Designing a minibinder against Selenomonas RecX

A loop tyrosine beside a patch of nonpolar helix residues marks this site on the target, the regulatory protein RecX from Selenomonas. The starting binder has 77 residues, forming two helices and an aspartate tail. All structures and binding outcomes here are computed predictions rather than measurements.

Target sequence: MSEKPQESSRKRQRTKIEKTALMKAVDLLARAEHSTAHLARKLAQRGYEEEEIKEALATLTERGYLDDEEACRHQFAFLYEESRQSVRQITAKLMQKGFPSALIAECVPGDIFERERDAAGRCLALHFKKNADVQKMLQHLYRRGFSTAVCRAAVADFTEEEEE

Starting binder: QSSSRFLEYYLKRYEKFLELLADLAEIALARGISEEEVLEFVEKEEKAAAKRLERKESFFEKKKDDDDDDDDDDDDD

Co-folded model of the target and the binder:
Amino acid sequence: MSEKPQESSRKRQRTKIEKTALMKAVDLLARAEHSTAHLARKLAQRGYEEEEIKEALATLTERGYLDDEEACRHQFAFLYEESRQSVRQITAKLMQKGFPSALIAECVPGDIFERERDAAGRCLALHFKKNADVQKMLQHLYRRGFSTAVCRAAVADFTEEEEE
Amino acid sequence: QSSSRFLEYYLKRYEKFLELLADLAEIALARGISEEEVLEFVEKEEKAAAKRLERKESFFEKKKDDDDDDDDDDDDD
Repeated sequence: MSEKPQESSRKRQRTKIEKTALMKAVDLLARAEHSTAHLARKLAQRGYEEEEIKEALATLTERGYLDDEEACRHQFAFLYEESRQSVRQITAKLMQKGFPSALIAECVPGDIFERERDAAGRCLALHFKKNADVQKMLQHLYRRGFSTAVCRAAVADFTEEEEE
Repeated sequence: QSSSRFLEYYLKRYEKFLELLADLAEIALARGISEEEVLEFVEKEEKAAAKRLERKESFFEKKKDDDDDDDDDDDDD
């Protein structure tokens, strides 16, 4: 038994019940935490009207389901505590997610040097042997957004085997 | 301690999301959307949220950094 060849499965799932901006916003929030600005941008990209988007975001905010300060603080804390990313990289990532730079700046601790030094050292341990070219190590850390002082301290620690 | 604090946050967010689904379902029914469509939507979104929570729990259990936690949004194709 043979079947006539059809445009195989280019037929996407028929339109979901995500007819409103609010329902689509909930769909997006199910999968990831969003800033209000990032969520608005995604809804606009999907063709929802500006007024409908504003209404949906107001509803979510009014009912406590969107909170940019809480989201920014949590995401900063998570990356700062659980990753090797420099604060500059973390800030850039959060700005790309739509958080205002002033809000991100409020999350940054007053003294980050030792945390940055530790994160940079972990980057070196993953990518270099102890006898690797110092200039390549510095360049690697510069590209990852660590300050000059942090880069120098981390490379010195890594190459000198300082006891701790 | 820090991983416990983050897991508690993700669990709290999951529970809050379930509340949001209940709110949305009531709104949709009041606007005349069929019960079948509402149930299908709620089931879909609850499953997605549970999957997200499972990924967070797995990350802390295995201590792997999934650097795409907020950008692995696969909402619609």

Each design is compared with the parent sequence, the best binder so far. Changes always refer to the binder.

Design 1. K16P and E19Q alter the first helix, where Lys16 hydrogen-bonds to the target's Gly64 backbone and rests against Tyr65, which binder Glu19 only grazes. The pair yields a binder predicted to grip RecX far less firmly than the parent sequence. No reliable pose emerges, plausibly because proline disrupts the helix.

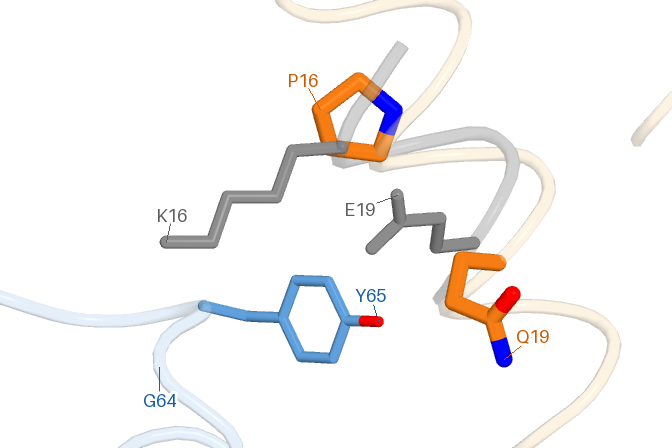
K16P and E19Q near target Gly64 and Tyr65, with old side chains gray, new ones orange and target residues blue. Throughout, dashed lines are the polar contacts of just the one model drawn; a bond that most other predictions lack is treated as absent in the text.

Design 2. D71E and D75E lengthen two tail residues: Asp71 forms a salt bridge with target Lys97, and Asp75 brushes target Arg31. The predicted effect on binding is about neutral, so the parent sequence stays. Glu71 finds no steady partner and Glu75 skims target Lys93, suggesting that this salt bridge contributes little.

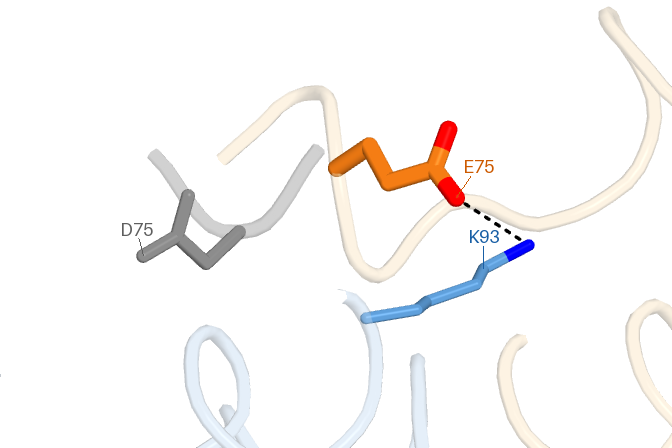
D75E near target Lys93, with the old binder laid onto the new pose.

Design 3. L20I and E45N affect both helices. Leu20 nestles against target Val26, Leu60 and Tyr65, while Glu45 pairs with target Arg31 but lies against the like-charged Asp27. Here the changes keep predicted binding roughly steady and are not retained. Ile20 trades target Val26 for Arg63, and Asn45 hydrogen-bonds to both Asp27 and Arg31. Relief of repulsion may be offset by losses such as binder Lys44's salt bridge to Asp27.

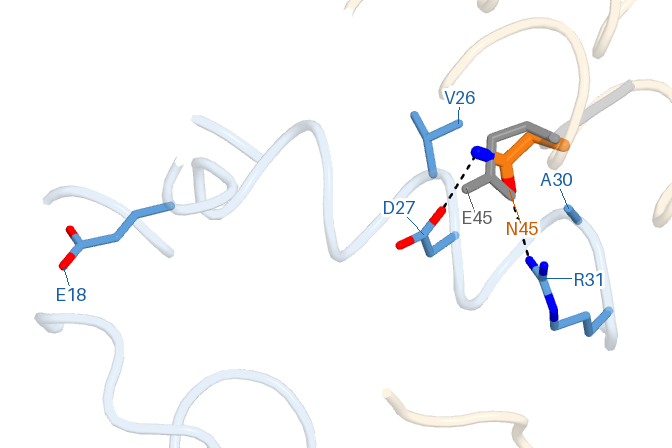
E45N with target Asp27, Ala30 and Arg31.

Design 4. A49E, F59W and D75N replace Ala49, which grazes target Ala30, Phe59, which leans on target Phe78, and the tail's Asp75, near target Arg31. With these changes, the modelled association seems to deteriorate. Trp59 still meets Phe78 and Glu49 hydrogen-bonds to target Tyr65, but the binder's first helix loses links to Glu33 and Glu70. The larger side chains may disturb the fit.

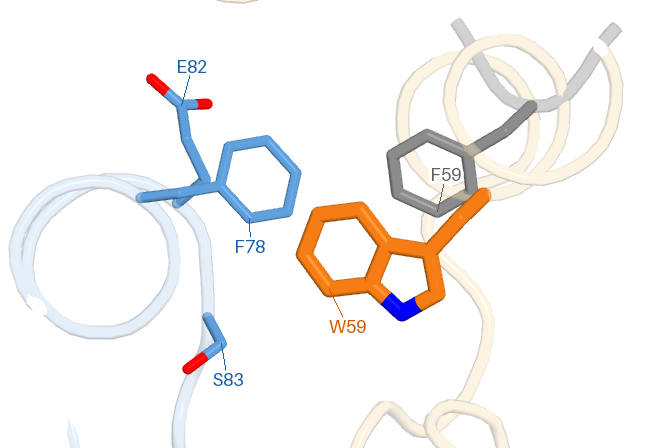
F59W with target Phe78, Glu82 and Ser83.

Design 5. F41Y and E45R fall in the second helix, where Phe41 covers target Met23 and Val26, and Glu45 faces target Asp27 and Arg31. When they are modelled, the complex is strongly destabilized. Tyr41 hydrogen-bonds to the Met23 backbone and Arg45 pairs with Asp27, but the pose shifts and Arg45 lies near target Lys19. Charge repulsion and poorer nonpolar packing may outweigh the new bonds.

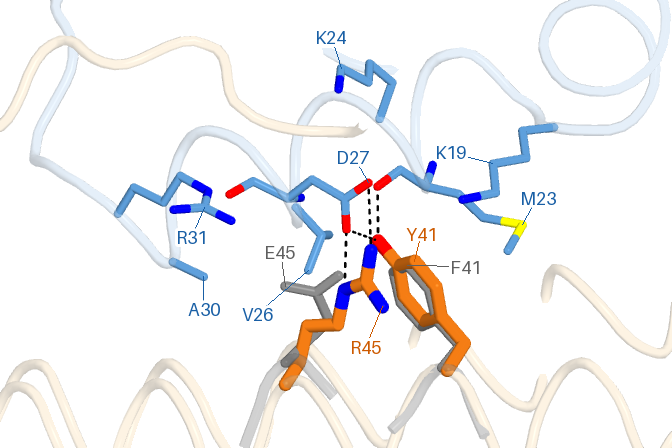
E45R and F41Y with target Lys19, Met23, Val26, Asp27 and Arg31.

Design 6. E45N, F60N and D70S remove the acid facing target Asp27 and Arg31, a ring against target Phe78, and a tail charge paired with target Lys97. Our model suggests that they hardly affect recognition of RecX, and the parent sequence stands. Asn45 again hydrogen-bonds to both neighbours, while Asn60 and Ser70 make no lasting contact. Either the lost contacts are minor or Asn45 compensates.

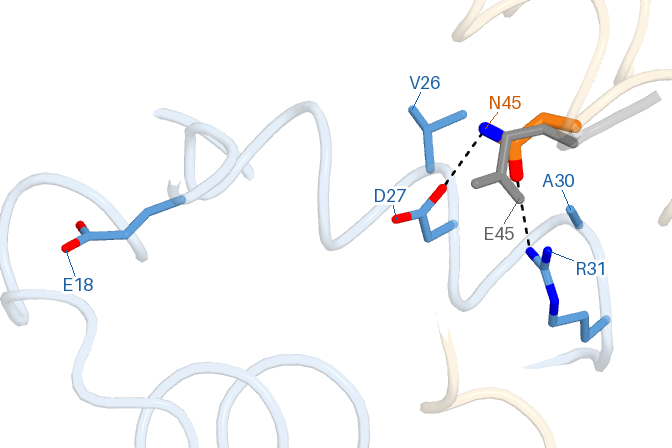
E45N beside target Val26, Asp27, Ala30 and Arg31.

Design 7. R5E, E19K and L24A run along the first helix. Arg5 pairs with target Glu81, Glu19 brushes target Tyr65, and Leu24 contacts target Leu22, Met23 and Val26. The resulting binder is predicted to grip about as firmly as the parent sequence, which stays. Both reversed charges disengage, and Ala24 keeps only Leu22. Binder Ile27 now also meets Leu22, perhaps making up for the smaller side chain.

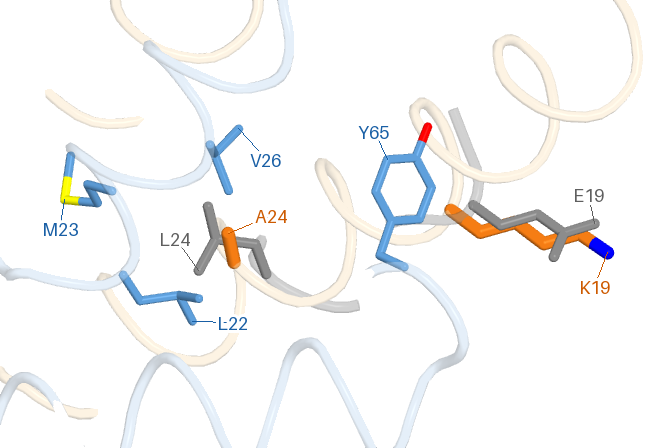
L24A and E19K with target Leu22, Met23, Val26 and Tyr65.

Design 8. L20K replaces the leucine against target Val26, Leu60 and Tyr65, and E37V replaces a second-helix residue with no steady target contact. The computed effect is highly unfavorable for binding, and the binder cannot be placed with confidence. The likely cause is lysine's charge, which is costly to bury among nonpolar side chains.

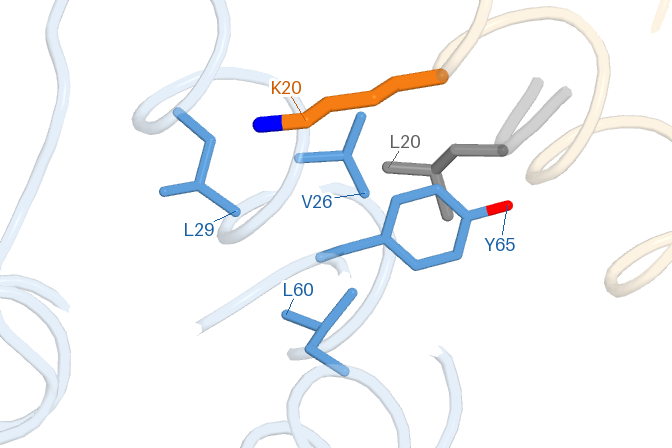
L20K with target Val26, Leu29, Leu60 and Tyr65.

Design 9. Y9I, K44E and F60L come together. In the first helix, Tyr9 hydrogen-bonds to target Glu33 and lies against Glu70 and His74. In the second, Lys44 pairs with target Asp27 near Arg31, and Phe60 meets target Phe78. Here the changes sharply lower predicted binding. Ile9 keeps only His74, Glu44 disengages and Leu60 scarcely reaches Phe78. Another acid near Asp27 may be harmful, but no change is isolated.

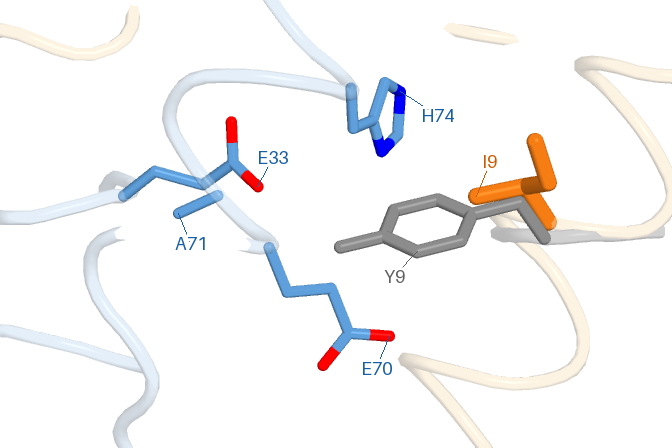
Y9I with target Glu33, Glu70, Ala71 and His74.

Design 10. E19M and D70N remove two acids, one grazing target Tyr65 and the other paired with target Lys97. With them, the predicted association seems to weaken. Met19 still only grazes Tyr65, and Asn70 loses the salt bridge. The contacts do not explain this well, since design 6 loses the same bridge without a net cost.

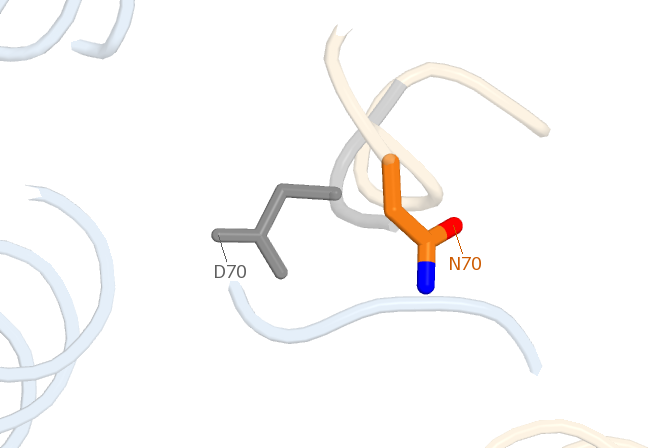
D70N, with the old binder laid onto the new pose and no target residue close enough to draw.

Design 11. Y9W, F17L and F41Q replace three aromatic residues. Tyr9 meets target Glu33, Glu70 and His74; first-helix Phe17 covers target Val26, Leu29 and Ala30; and Phe41 covers target Met23 and Val26. When these are modelled, the complex is greatly destabilized. The pose shifts, leaving Trp9 with His74, Leu17 with Ala30 and Gln41 with Met23. Reduced coverage around Val26 is a plausible cause, though the effects cannot be separated.

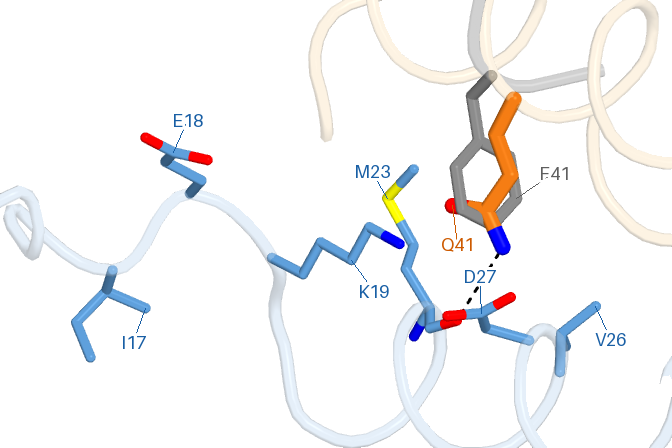
F41Q with target Met23, Val26 and Asp27.

Design 12. F6K and L20I change first-helix Phe6, which sits among target His74, Ala77, Phe78, Glu81 and Glu82, and Leu20, against target Val26, Leu60 and Tyr65. Our model suggests that they severely hinder recognition. In a shifted pose, Lys6 retains Phe78 and Glu82, hydrogen-bonding to the latter's backbone, and Ile20 loses Leu60. Because design 3 tolerates L20I, losing the Phe6 ring is the likelier cause.

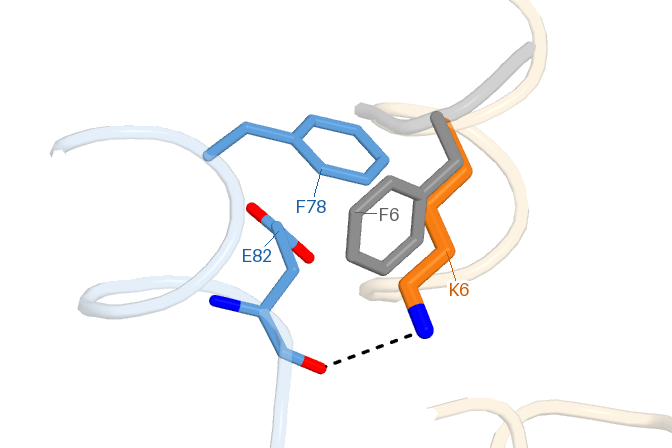
F6K with target Phe78 and Glu82, the old binder laid onto the new pose.

Design 13. K16E and D73V replace the lysine touching target Gly64 and Tyr65 and a tail aspartate brushing target Arg31 and Ala32. They yield a binder expected to grip about as firmly as the parent sequence, which is kept. Glu16 only skims Tyr65, and Val73 skims Ala32. Lys16's contacts thus look dispensable, supporting helix disruption as the explanation for design 1.

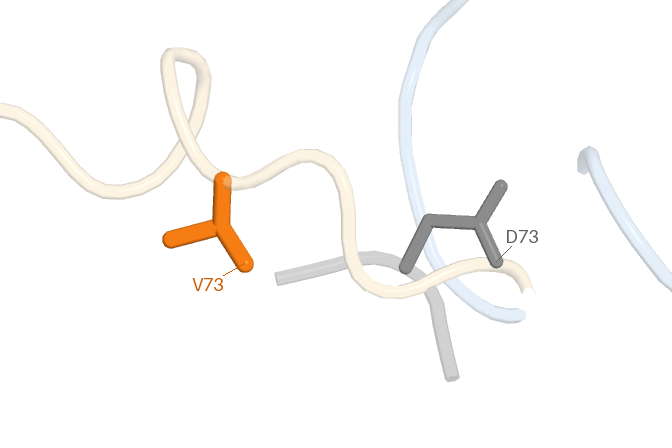
D73V, with the old binder laid onto the new pose and no target residue near enough to show.

Design 14. I33F and E45Q change Ile33, which grazes target Met23 from the loop between the binder's helices, and Glu45, beside target Asp27 and Arg31. The predicted effect is favorable for binding, and this becomes the parent sequence. Phe33 spreads over target Ile17, Thr20 and Met23, while Gln45 hydrogen-bonds to Asp27 and Arg31. Added packing and reduced repulsion may both help, although the similar E45N brings no net gain in designs 3 and 6.

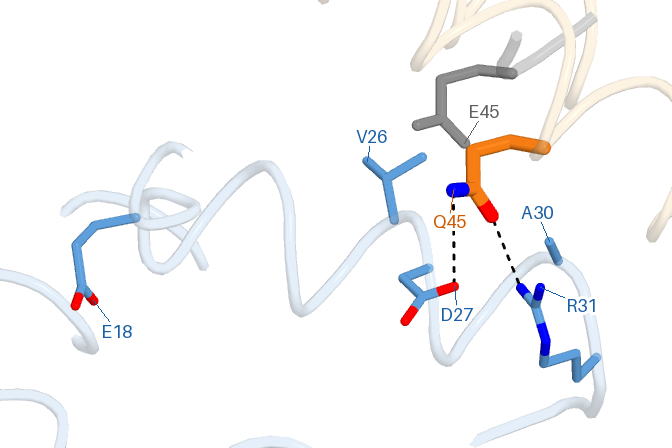
E45Q with target Asp27, Ala30 and Arg31.

Design 15. S3V and L20E are made in the new parent sequence's first helix, where Ser3 brushes target Glu82 and Leu20 contacts target Val26, Leu60 and Tyr65. Here the changes greatly lower computed binding. The pose shifts and Val3 has no steady partner. Glu20 forms a salt bridge with target Arg63 but leaves Val26 and Leu60. As in design 8, a charge seems a poor substitute for nonpolar packing.

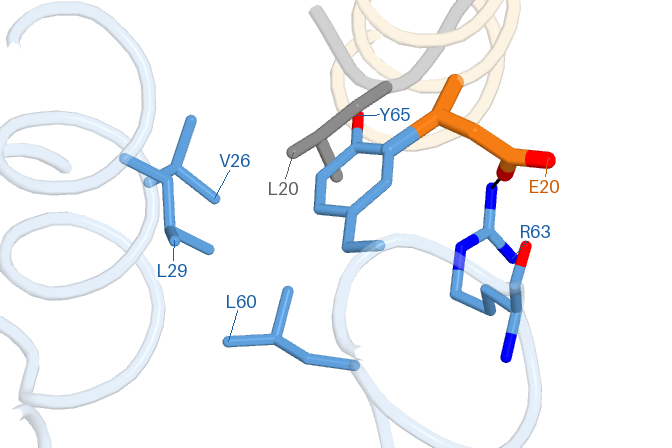
L20E with target Val26, Leu60, Arg63 and Tyr65.

Design 16. Y9I, R13I and A48I introduce three isoleucines. Tyr9 meets target Glu33, Glu70 and His74; first-helix Arg13 bonds to the target's Tyr65 backbone and Glu70; and second-helix Ala48 touches target Arg31. With these changes, the predicted association seems to improve, and all are carried forward. Ile9 and Ile13 both rest on His74, Ile13 also meets Glu33, and Ile48 spans target Ala30 and Arg31. This packing may outweigh the lost polar bonds. Y9I also appears in design 9, so its value alone is unknown.

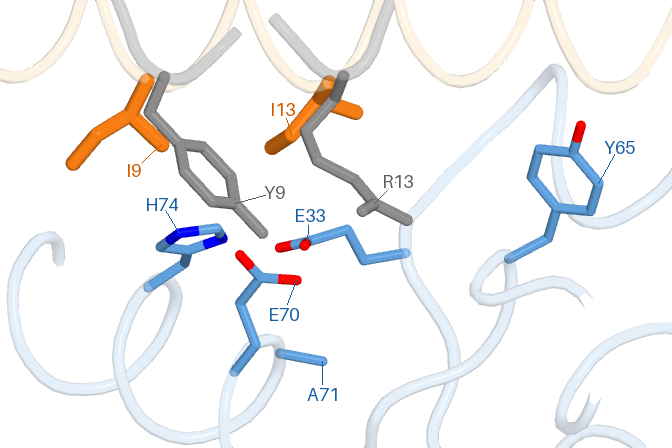
Y9I and R13I with target Glu33, Tyr65, Glu70 and His74.

Design 16 is the best overall, carrying Y9I, R13I, I33F, E45Q and A48I. It is predicted to bind better than the starting binder, with a confidently modelled interface.

Final binder: QSSSRFLEIYLKIYEKFLELLADLAEIALARGFSEEEVLEFVEKQEKIAAKRLERKESFFEKKKDDDDDDDDDDDDD

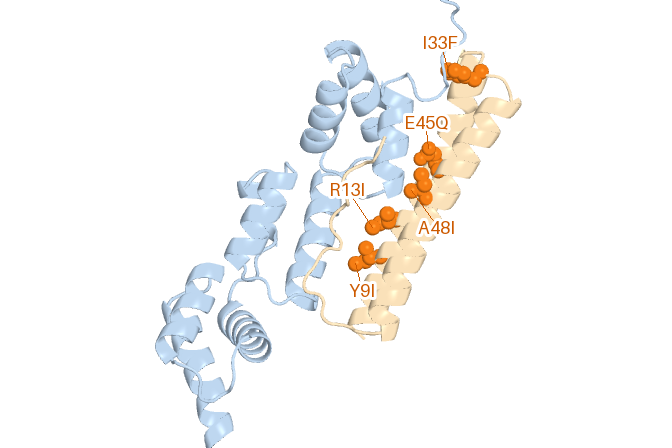
The whole final complex, with the target pale blue, the binder pale orange and side chains that differ from the start as orange spheres.

The predictions favor a largely nonpolar binding face: an aromatic ring at binder position 6 against target Ala77 and Phe78, phenylalanines at 17 and 41 around target Val26, and an aliphatic residue at 20 against target Leu60 and Tyr65. They also favor Phe33 near target Ile17 together with neutral Gln45 at target Asp27, and isoleucines at 9, 13 and 48 as a set. Every design combines changes, so these individual preferences remain inferences. Binder positions 5, 16 and 24 appear more forgiving, and no design with a tail change brings a gain. The predictions argue against either charge at position 20, proline within the first helix, and giving up the phenylalanines at 6, 17 or 41, even in exchange for a new hydrogen bond.